# Shaping a nanobody interface against a PqqD family protein

Target, a PqqD family protein from Chlorobiaceae: MSYQRSPDALHAEVNGSLILMNVESLAYFEFNDVAKRIWDLLSDGVLSEERIIAILVGEYDVEPERCQTAVATFLKQALEKGFLVKA

Starting nanobody (VHH): QVQLQESGGGLVQAGGSLRLSCAASAALSRFIVVGWYRQAPGKERAAAAAALGDTTFYAADSVKGRFTISRDNAKNTVYLQMNSLKPEDTAVYYCAAGDRYDPSSDYWGQGTQVTVSS

A model of the two together, with the target as the first chain:
């Protein structure tokens, strides 16, 4: 399954915290390192979950299963809150 | 309970300007986002302009360059300056805010009518 940024979502720094916001629903999320990296990877277009996992496993010294779980968790939350859309 | 109250709506001719005010019952630092949403007849409510924190601003493509959001922290008030108004800007305008400390809480005003005649 592939993902892209929602046109209704944007990010901003608020008092030293970086947040992700859907401006239509007012839903928001404070970035952690994984979420921020996934968001940045999607800046230019569409990526599959498998491709996101492959990139992050190469960048982080972490077990692939932990990375897969963290990516899946963020992607599910991001779809639910309207930060990403299926492409 | 945070309350938001809009004012400044009315009838204006195309090409004219209006400034909407949104008075909050709490300090504006309480909110992670404050914005203006509008619902035209027969349409869904949609974001027109919003401010996230102090430095990040959103404007829908249909209002870019014409609408500016600003604030007066001493008065707990957010403004929407609407310039070069068009008949398609006719809508009920709502002030809305997201709570900075409780992501499940958002606050909405009652709405103020803006009517732009041609």

## The site

The site is a largely hydrophobic strand surface formed by target L10, H11, A12, V14, I19, M21, L26, Y28 and F29, bordered by loop residues V23, E24 and S25. All three nanobody CDRs touch it, as do framework residues Y37, A47 and W108. Numbering runs sequentially along each chain, not by an antibody scheme.

The structures described here are computer predictions, and every effect is calculated from their interfaces rather than measured. Each mutant is built on, and compared with, the current lead, which is initially the starting nanobody. All replacements are in the nanobody.

## The CDR loops around target Y28

I32F+G98P is strongly disfavored by the calculation. In the current lead, I32 of CDR1 rests against target V14, I19 and Y28, while G98 of CDR3 makes no lasting contact. The mutant cannot be placed reliably. Phenylalanine may crowd the site, or proline may distort CDR3.

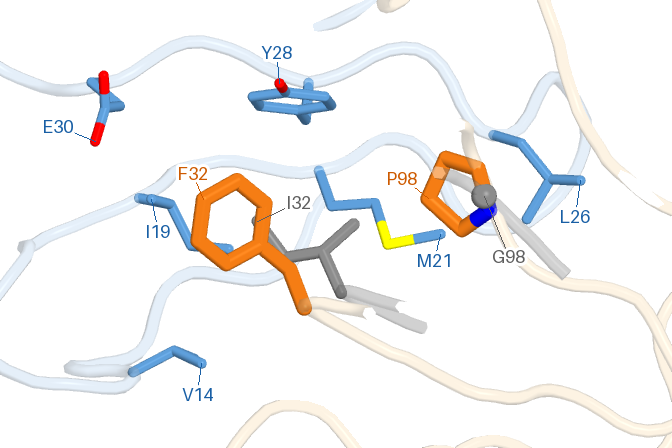
I32F+G98P near target V14, I19, M21 and Y28, with old side chains gray, new ones orange and target residues blue. These views use one predicted model apiece and draw its polar contacts as dashes; the text counts only contacts that most of the models share.

L52N+R100K is expected to be a much weaker binder. L52 of CDR2 covers target L10, A12 and M21, and R100 of CDR3 touches target N15 and hydrogen-bonds to Y28 through the backbone. The mutant sits differently: N52 hydrogen-bonds to target Y28, and K100 has no stable partner. The new polar contact seems a poor exchange for those lost.

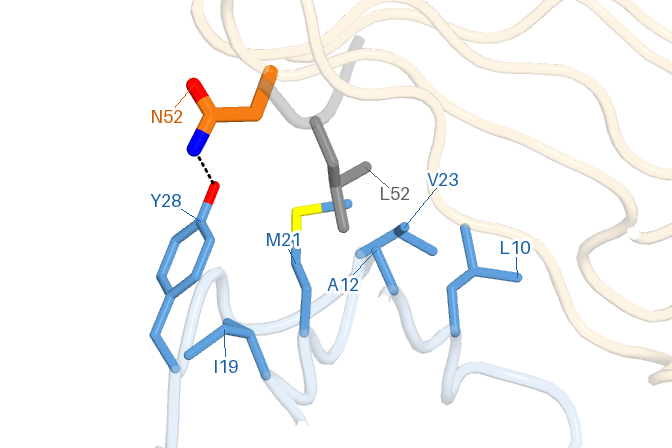
L52N with target L10, A12, M21 and Y28.

With G53Y+G98R, the modelled interface deteriorates sharply. G53 of CDR2 only grazes target V14, and G98 lacks a regular partner. No dependable binding mode emerges for the mutant. Two large side chains replace two glycines, so crowding or lost backbone freedom could be responsible.

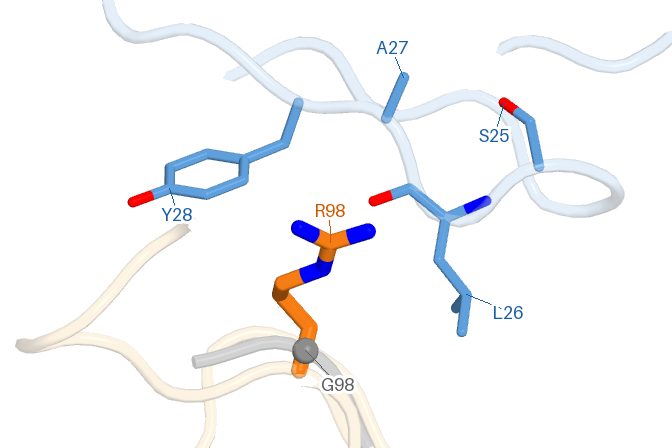
G98R beside target S25, L26, A27 and Y28.

## Side chains over the hydrophobic strands

Y58G+D106E is predicted to be highly deleterious. Y58 of CDR2 lies across target L10 and V23, and D106 of CDR3 against target L26. The mutant's position is uncertain, but glycine cannot supply the ring's nonpolar surface, and glutamate lengthens an acidic side chain beside a leucine.

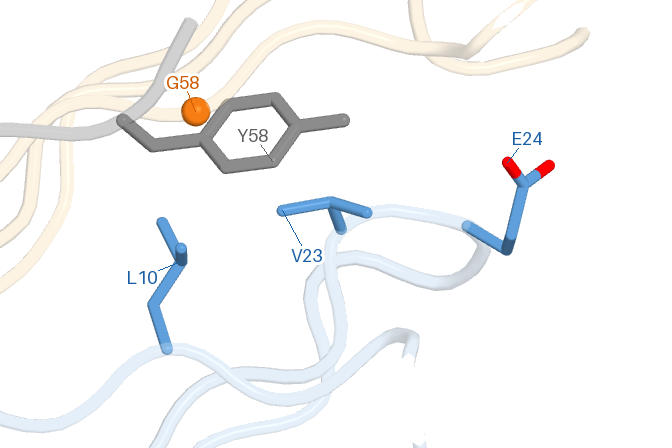
Y58G with target L10, V23 and E24.

I32V+Y58T is expected to hurt considerably, and it yields no trustworthy model of the complex. Both replacements shorten contact residues. Valine may fall short of target V14, I19 and Y28, while threonine offers target L10 and V23 far less surface than tyrosine does.

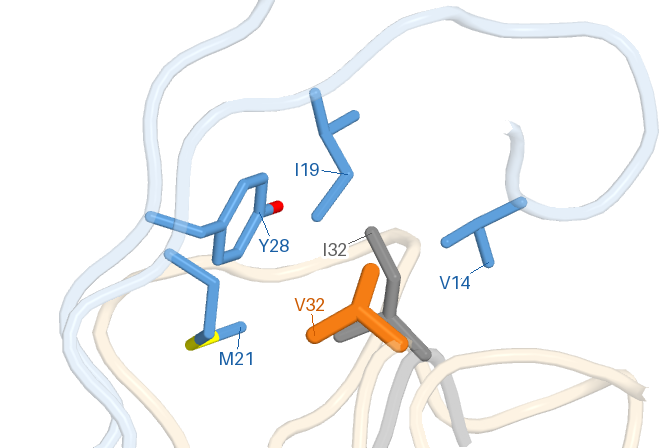
I32V among target V14, I19, M21 and Y28.

The calculation heavily disfavors I32R+R100K and finds no settled orientation for it. Arginine at 32 brings a charge to the nonpolar cluster of target V14, I19 and Y28, where shedding water would be costly. Lysine at 100 keeps the charge but may not reproduce arginine's contact with target N15.

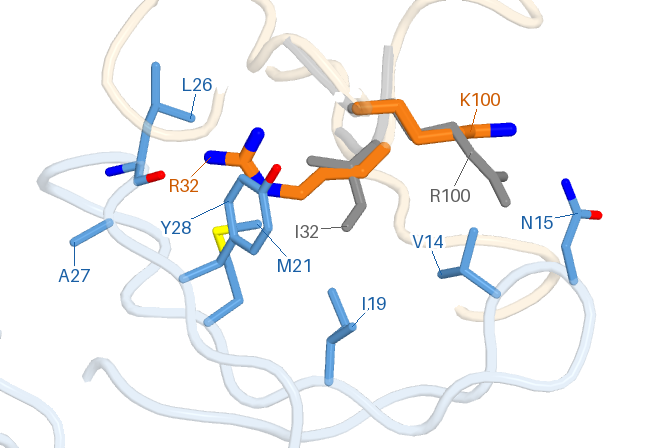
I32R+R100K laid onto the earlier design's pose, near target V14, N15, I19 and Y28.

For V33E+Y101S, the predicted effect is severely deleterious. V33 of CDR1 nestles against target M21 and L26, whereas Y101 of CDR3 merely brushes target Y28. The mutant's placement is unresolved. A carboxylate between methionine and leucine is a plausible cause, although losing the tyrosine could also unsettle CDR3.

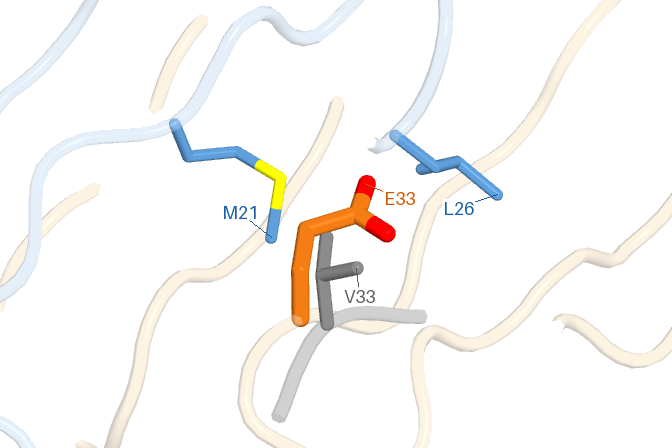
V33E next to target M21 and L26.

I32G+Y58H is expected to bind far more weakly, and its arrangement on the target remains uncertain. Glycine removes the side chain that meets target V14, I19 and Y28. Histidine keeps a ring for target L10 and V23, but a smaller, more polar one. Both probably reduce hydrophobic coverage.

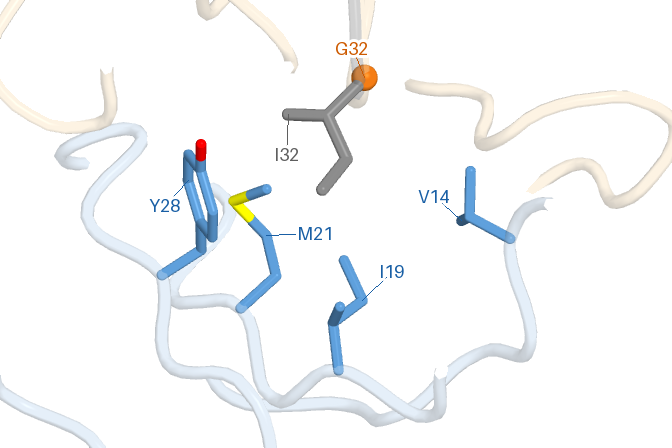
I32G laid onto the earlier design's pose, with target V14, I19, M21 and Y28.

## CDR2 and the base of CDR3

The modelled interface deteriorates greatly with Y58K+D99W. K58 retains tyrosine's contacts with target L10 and V23 and adds a hydrogen bond to the backbone of target P7. In CDR3, however, W99 hardly reaches target Y28 and lacks the backbone hydrogen bond made by D99.

Elsewhere, nanobody V33, Y37 and A50 gain contacts with target Y28, L26 and M21, respectively. A47 loses its backbone hydrogen bond to target E24, and D106 leaves target L26. The added packing apparently cannot offset these losses.

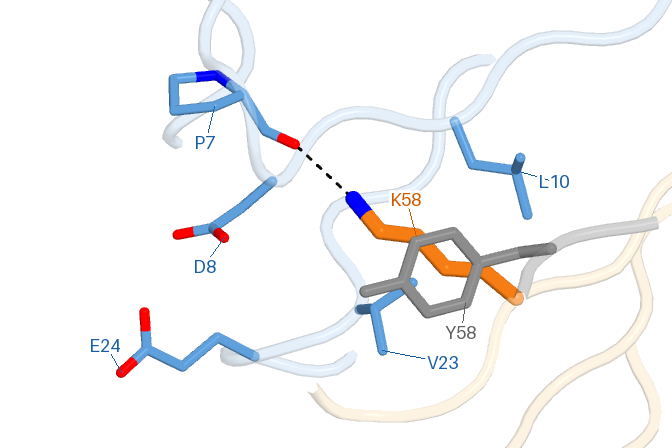
Y58K with target P7, L10, V23 and E24.

A97S+G98A is favored by the calculation. Serine at 97 only skims target L26, as alanine did, but A98 now meets target Y28, which glycine did not steadily do. Nanobody Y37 gains a contact with target L26 as V33 loses one. The new methyl group plausibly fills a small gap beside the target's ring, though the two replacements are not tested separately. This mutant becomes the current lead.

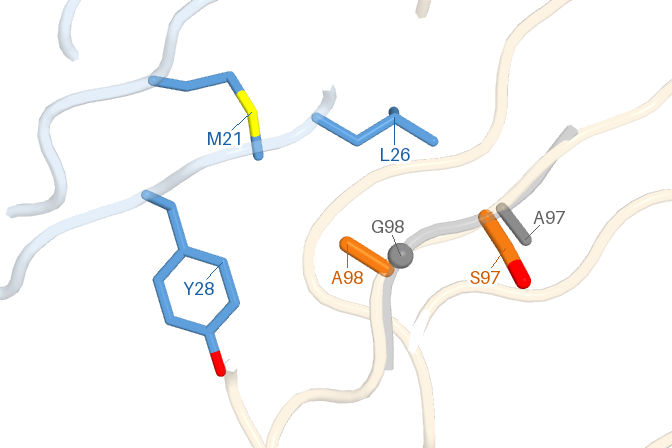
A97S+G98A near target M21, L26 and Y28.

L52F+A98V is expected to hurt substantially. F52 keeps leucine's partners, target L10, A12 and M21, while V98 contacts target M21 and L26 instead of Y28. Nanobody Y37 gains packing against target V23, but D99 and R100 lose their backbone hydrogen bonds to target Y28. The extra bulk at either position may push CDR3 out of alignment. The current lead is retained.

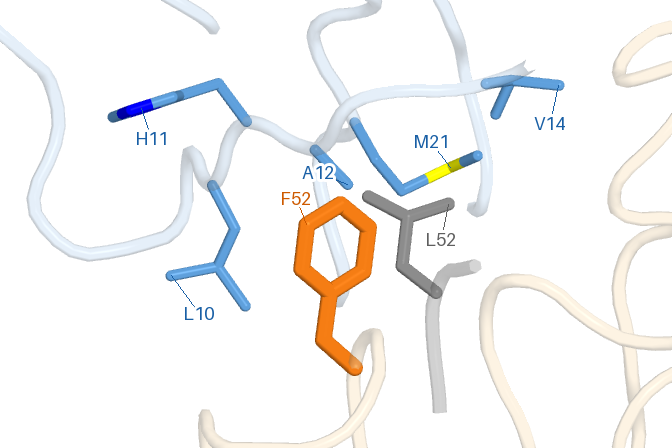
L52F with target L10, H11, A12, V14 and M21.

L52Q+D106V is predicted to be strongly deleterious. Glutamine gives up leucine's hold on target L10, A12 and M21, keeping only a faint touch on A12, while V106 meets target L26 as aspartate did. Nanobody F57 picks up target L10, but T56 loses target A12 and A98 loses target Y28. The pattern suggests that a polar side chain at 52 seats CDR2 poorly.

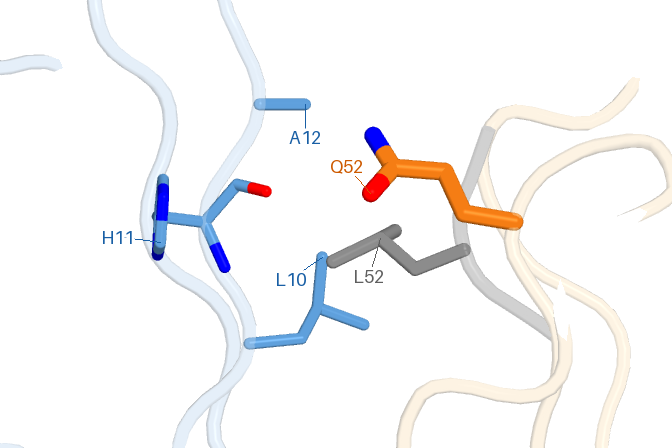
L52Q with target L10, H11 and A12, the old binder laid onto the new pose.

## The surface around target M21 and L26

With V33A+S105V, the modelled interface improves. Alanine preserves valine's contact with target M21, and position 105 in CDR3 has no consistent target contact before or after. Nanobody L52 now reaches target H11 and A98 reaches target L26, although W108 loses L26. A smaller residue at 33 may let its neighbors settle closer; the contacts do not reveal any role for V105. Both replacements are carried forward.

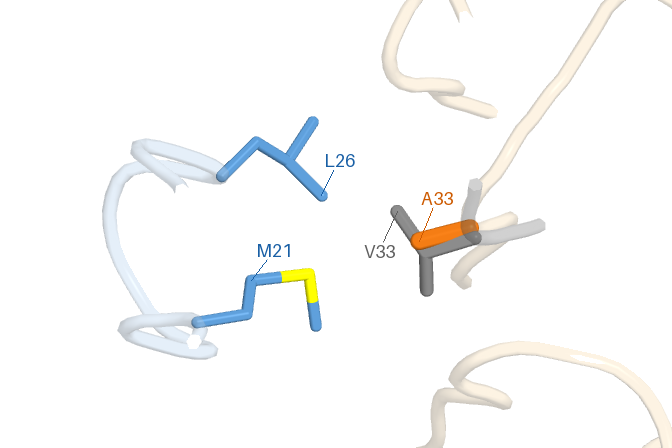
V33A beside target M21 and L26.

P103N+D106A is predicted to be roughly neutral. In CDR3, N103 keeps proline's contact with target Y28 and adds a hydrogen bond to that residue's backbone. A106 rests on target L26, which aspartate only grazes in the current lead, while nanobody T56 loses target L10. Gains and losses may cancel, and neither replacement is kept from this mutant.

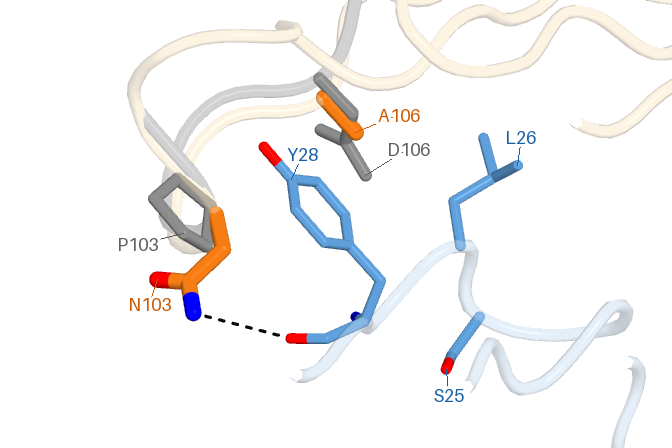
P103N+D106A with target S25, L26 and Y28.

G53V+P103N is expected to be a stronger binder. V53 turns glycine's glancing touch on target V14 into real packing, and the N103 amide again hydrogen-bonds to the backbone of target Y28. Nanobody T56 gains a hydrogen bond to the backbone of target H11 and W108 regains target L26, while I32 gives up target V14 and I19.

Because P103N also occurs in the neutral mutant, V53 is a likely contributor. However, D106A could have masked a benefit there, so the credit remains shared. This mutant becomes the current lead.

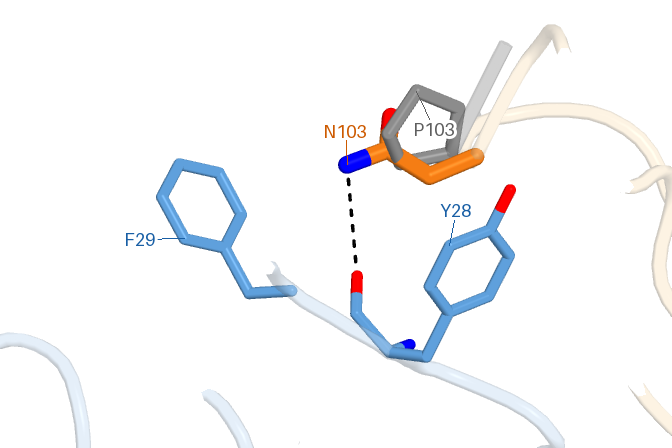
P103N beside target Y28 and F29.

A33S+L52K is strongly disfavored, and the calculation cannot position it with confidence. In the current lead, A33 touches target M21, and L52 spans target L10, H11, A12, I19 and M21. The mutant brings a hydroxyl and a positive charge to this largely nonpolar patch, where both are probably costly to bury.

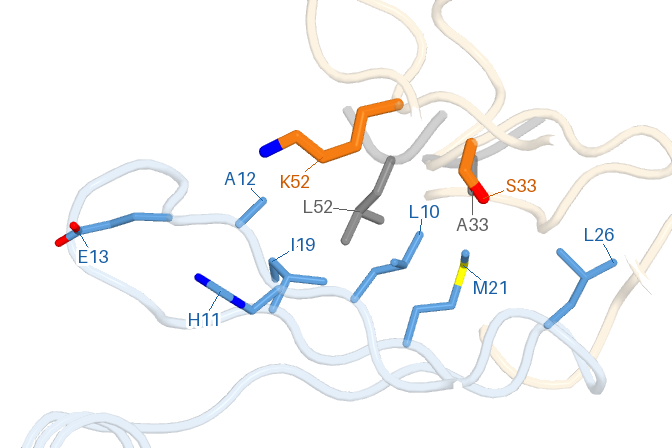
A33S+L52K laid onto the earlier design's pose, with target L10, H11, A12, I19 and M21.

T55G+A96P is expected to hurt badly and gives no reliable complex. T55 of CDR2 scarcely meets target A12, and A96, at the start of CDR3, scarcely meets target L26, so direct contacts do not explain the result. Proline may disrupt the strand leading into CDR3, or glycine may loosen CDR2.

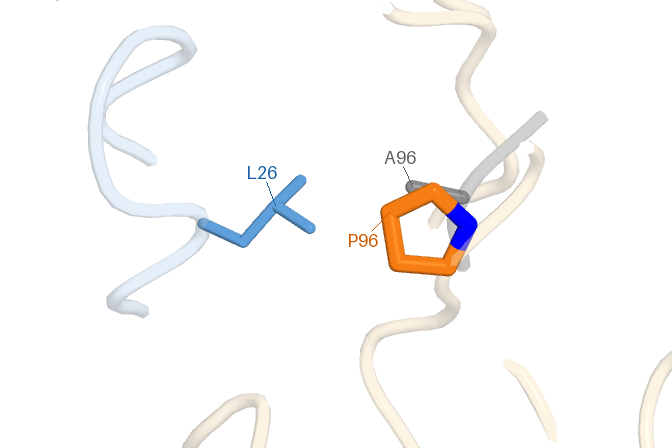
A96P near target L26.

## The final complex

The best design overall is the lead produced by G53V+P103N. Relative to the start it carries V33A+G53V+A97S+G98A+P103N+S105V. The calculation favors it over the starting nanobody by a wide margin and models its interface with confidence.

Final nanobody: QVQLQESGGGLVQAGGSLRLSCAASAALSRFIAVGWYRQAPGKERAAAAAALVDTTFYAADSVKGRFTISRDNAKNTVYLQMNSLKPEDTAVYYCASADRYDNSVDYWGQGTQVTVSS

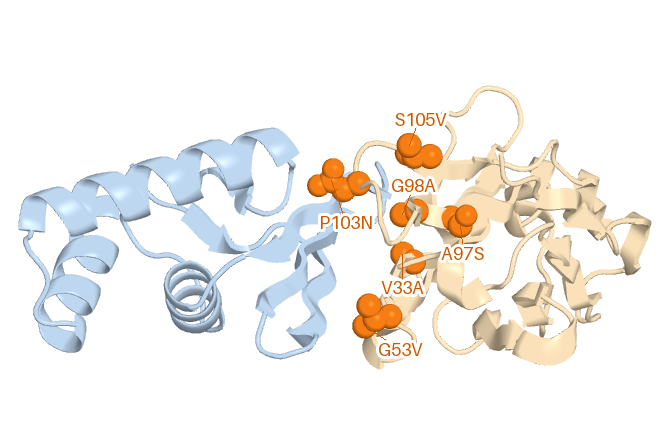
The whole final complex, with the target pale blue, the nanobody pale orange and side chains that differ from the start as orange spheres.

## What this target wants from a binder

The predictions favor nonpolar side chains of well-matched size over the target's strands. Nanobody L52 is central, covering target L10, H11, A12, I19 and M21. Around it, Y58 supplies an aromatic face for target L10 and V23, V53 a compact branched group for target V14, and I32 an aliphatic contact for target Y28. Alanine suits positions 33 and 98, facing target M21 and Y28, respectively, while Y37, D106 and W108 surround target L26.

The favored polar contacts mostly involve backbone atoms. Nanobody D99 and R100 make backbone hydrogen bonds with target Y28, and the N103 amide bonds to its main chain. T56 and Y37 bond to the backbones of target H11 and V23, and A47 makes a backbone hydrogen bond with target E24.

Since every mutant pairs two replacements, the warnings for individual positions are inferences. The predictions argue against polar or charged residues at 33 and 52, against exchanging I32, L52 or Y58 for the alternatives tried, against side chains larger than alanine at 98, and against proline at the base of CDR3. They favor small adjustments in size that preserve both the hydrophobic cover and the hydrogen bonds to target Y28.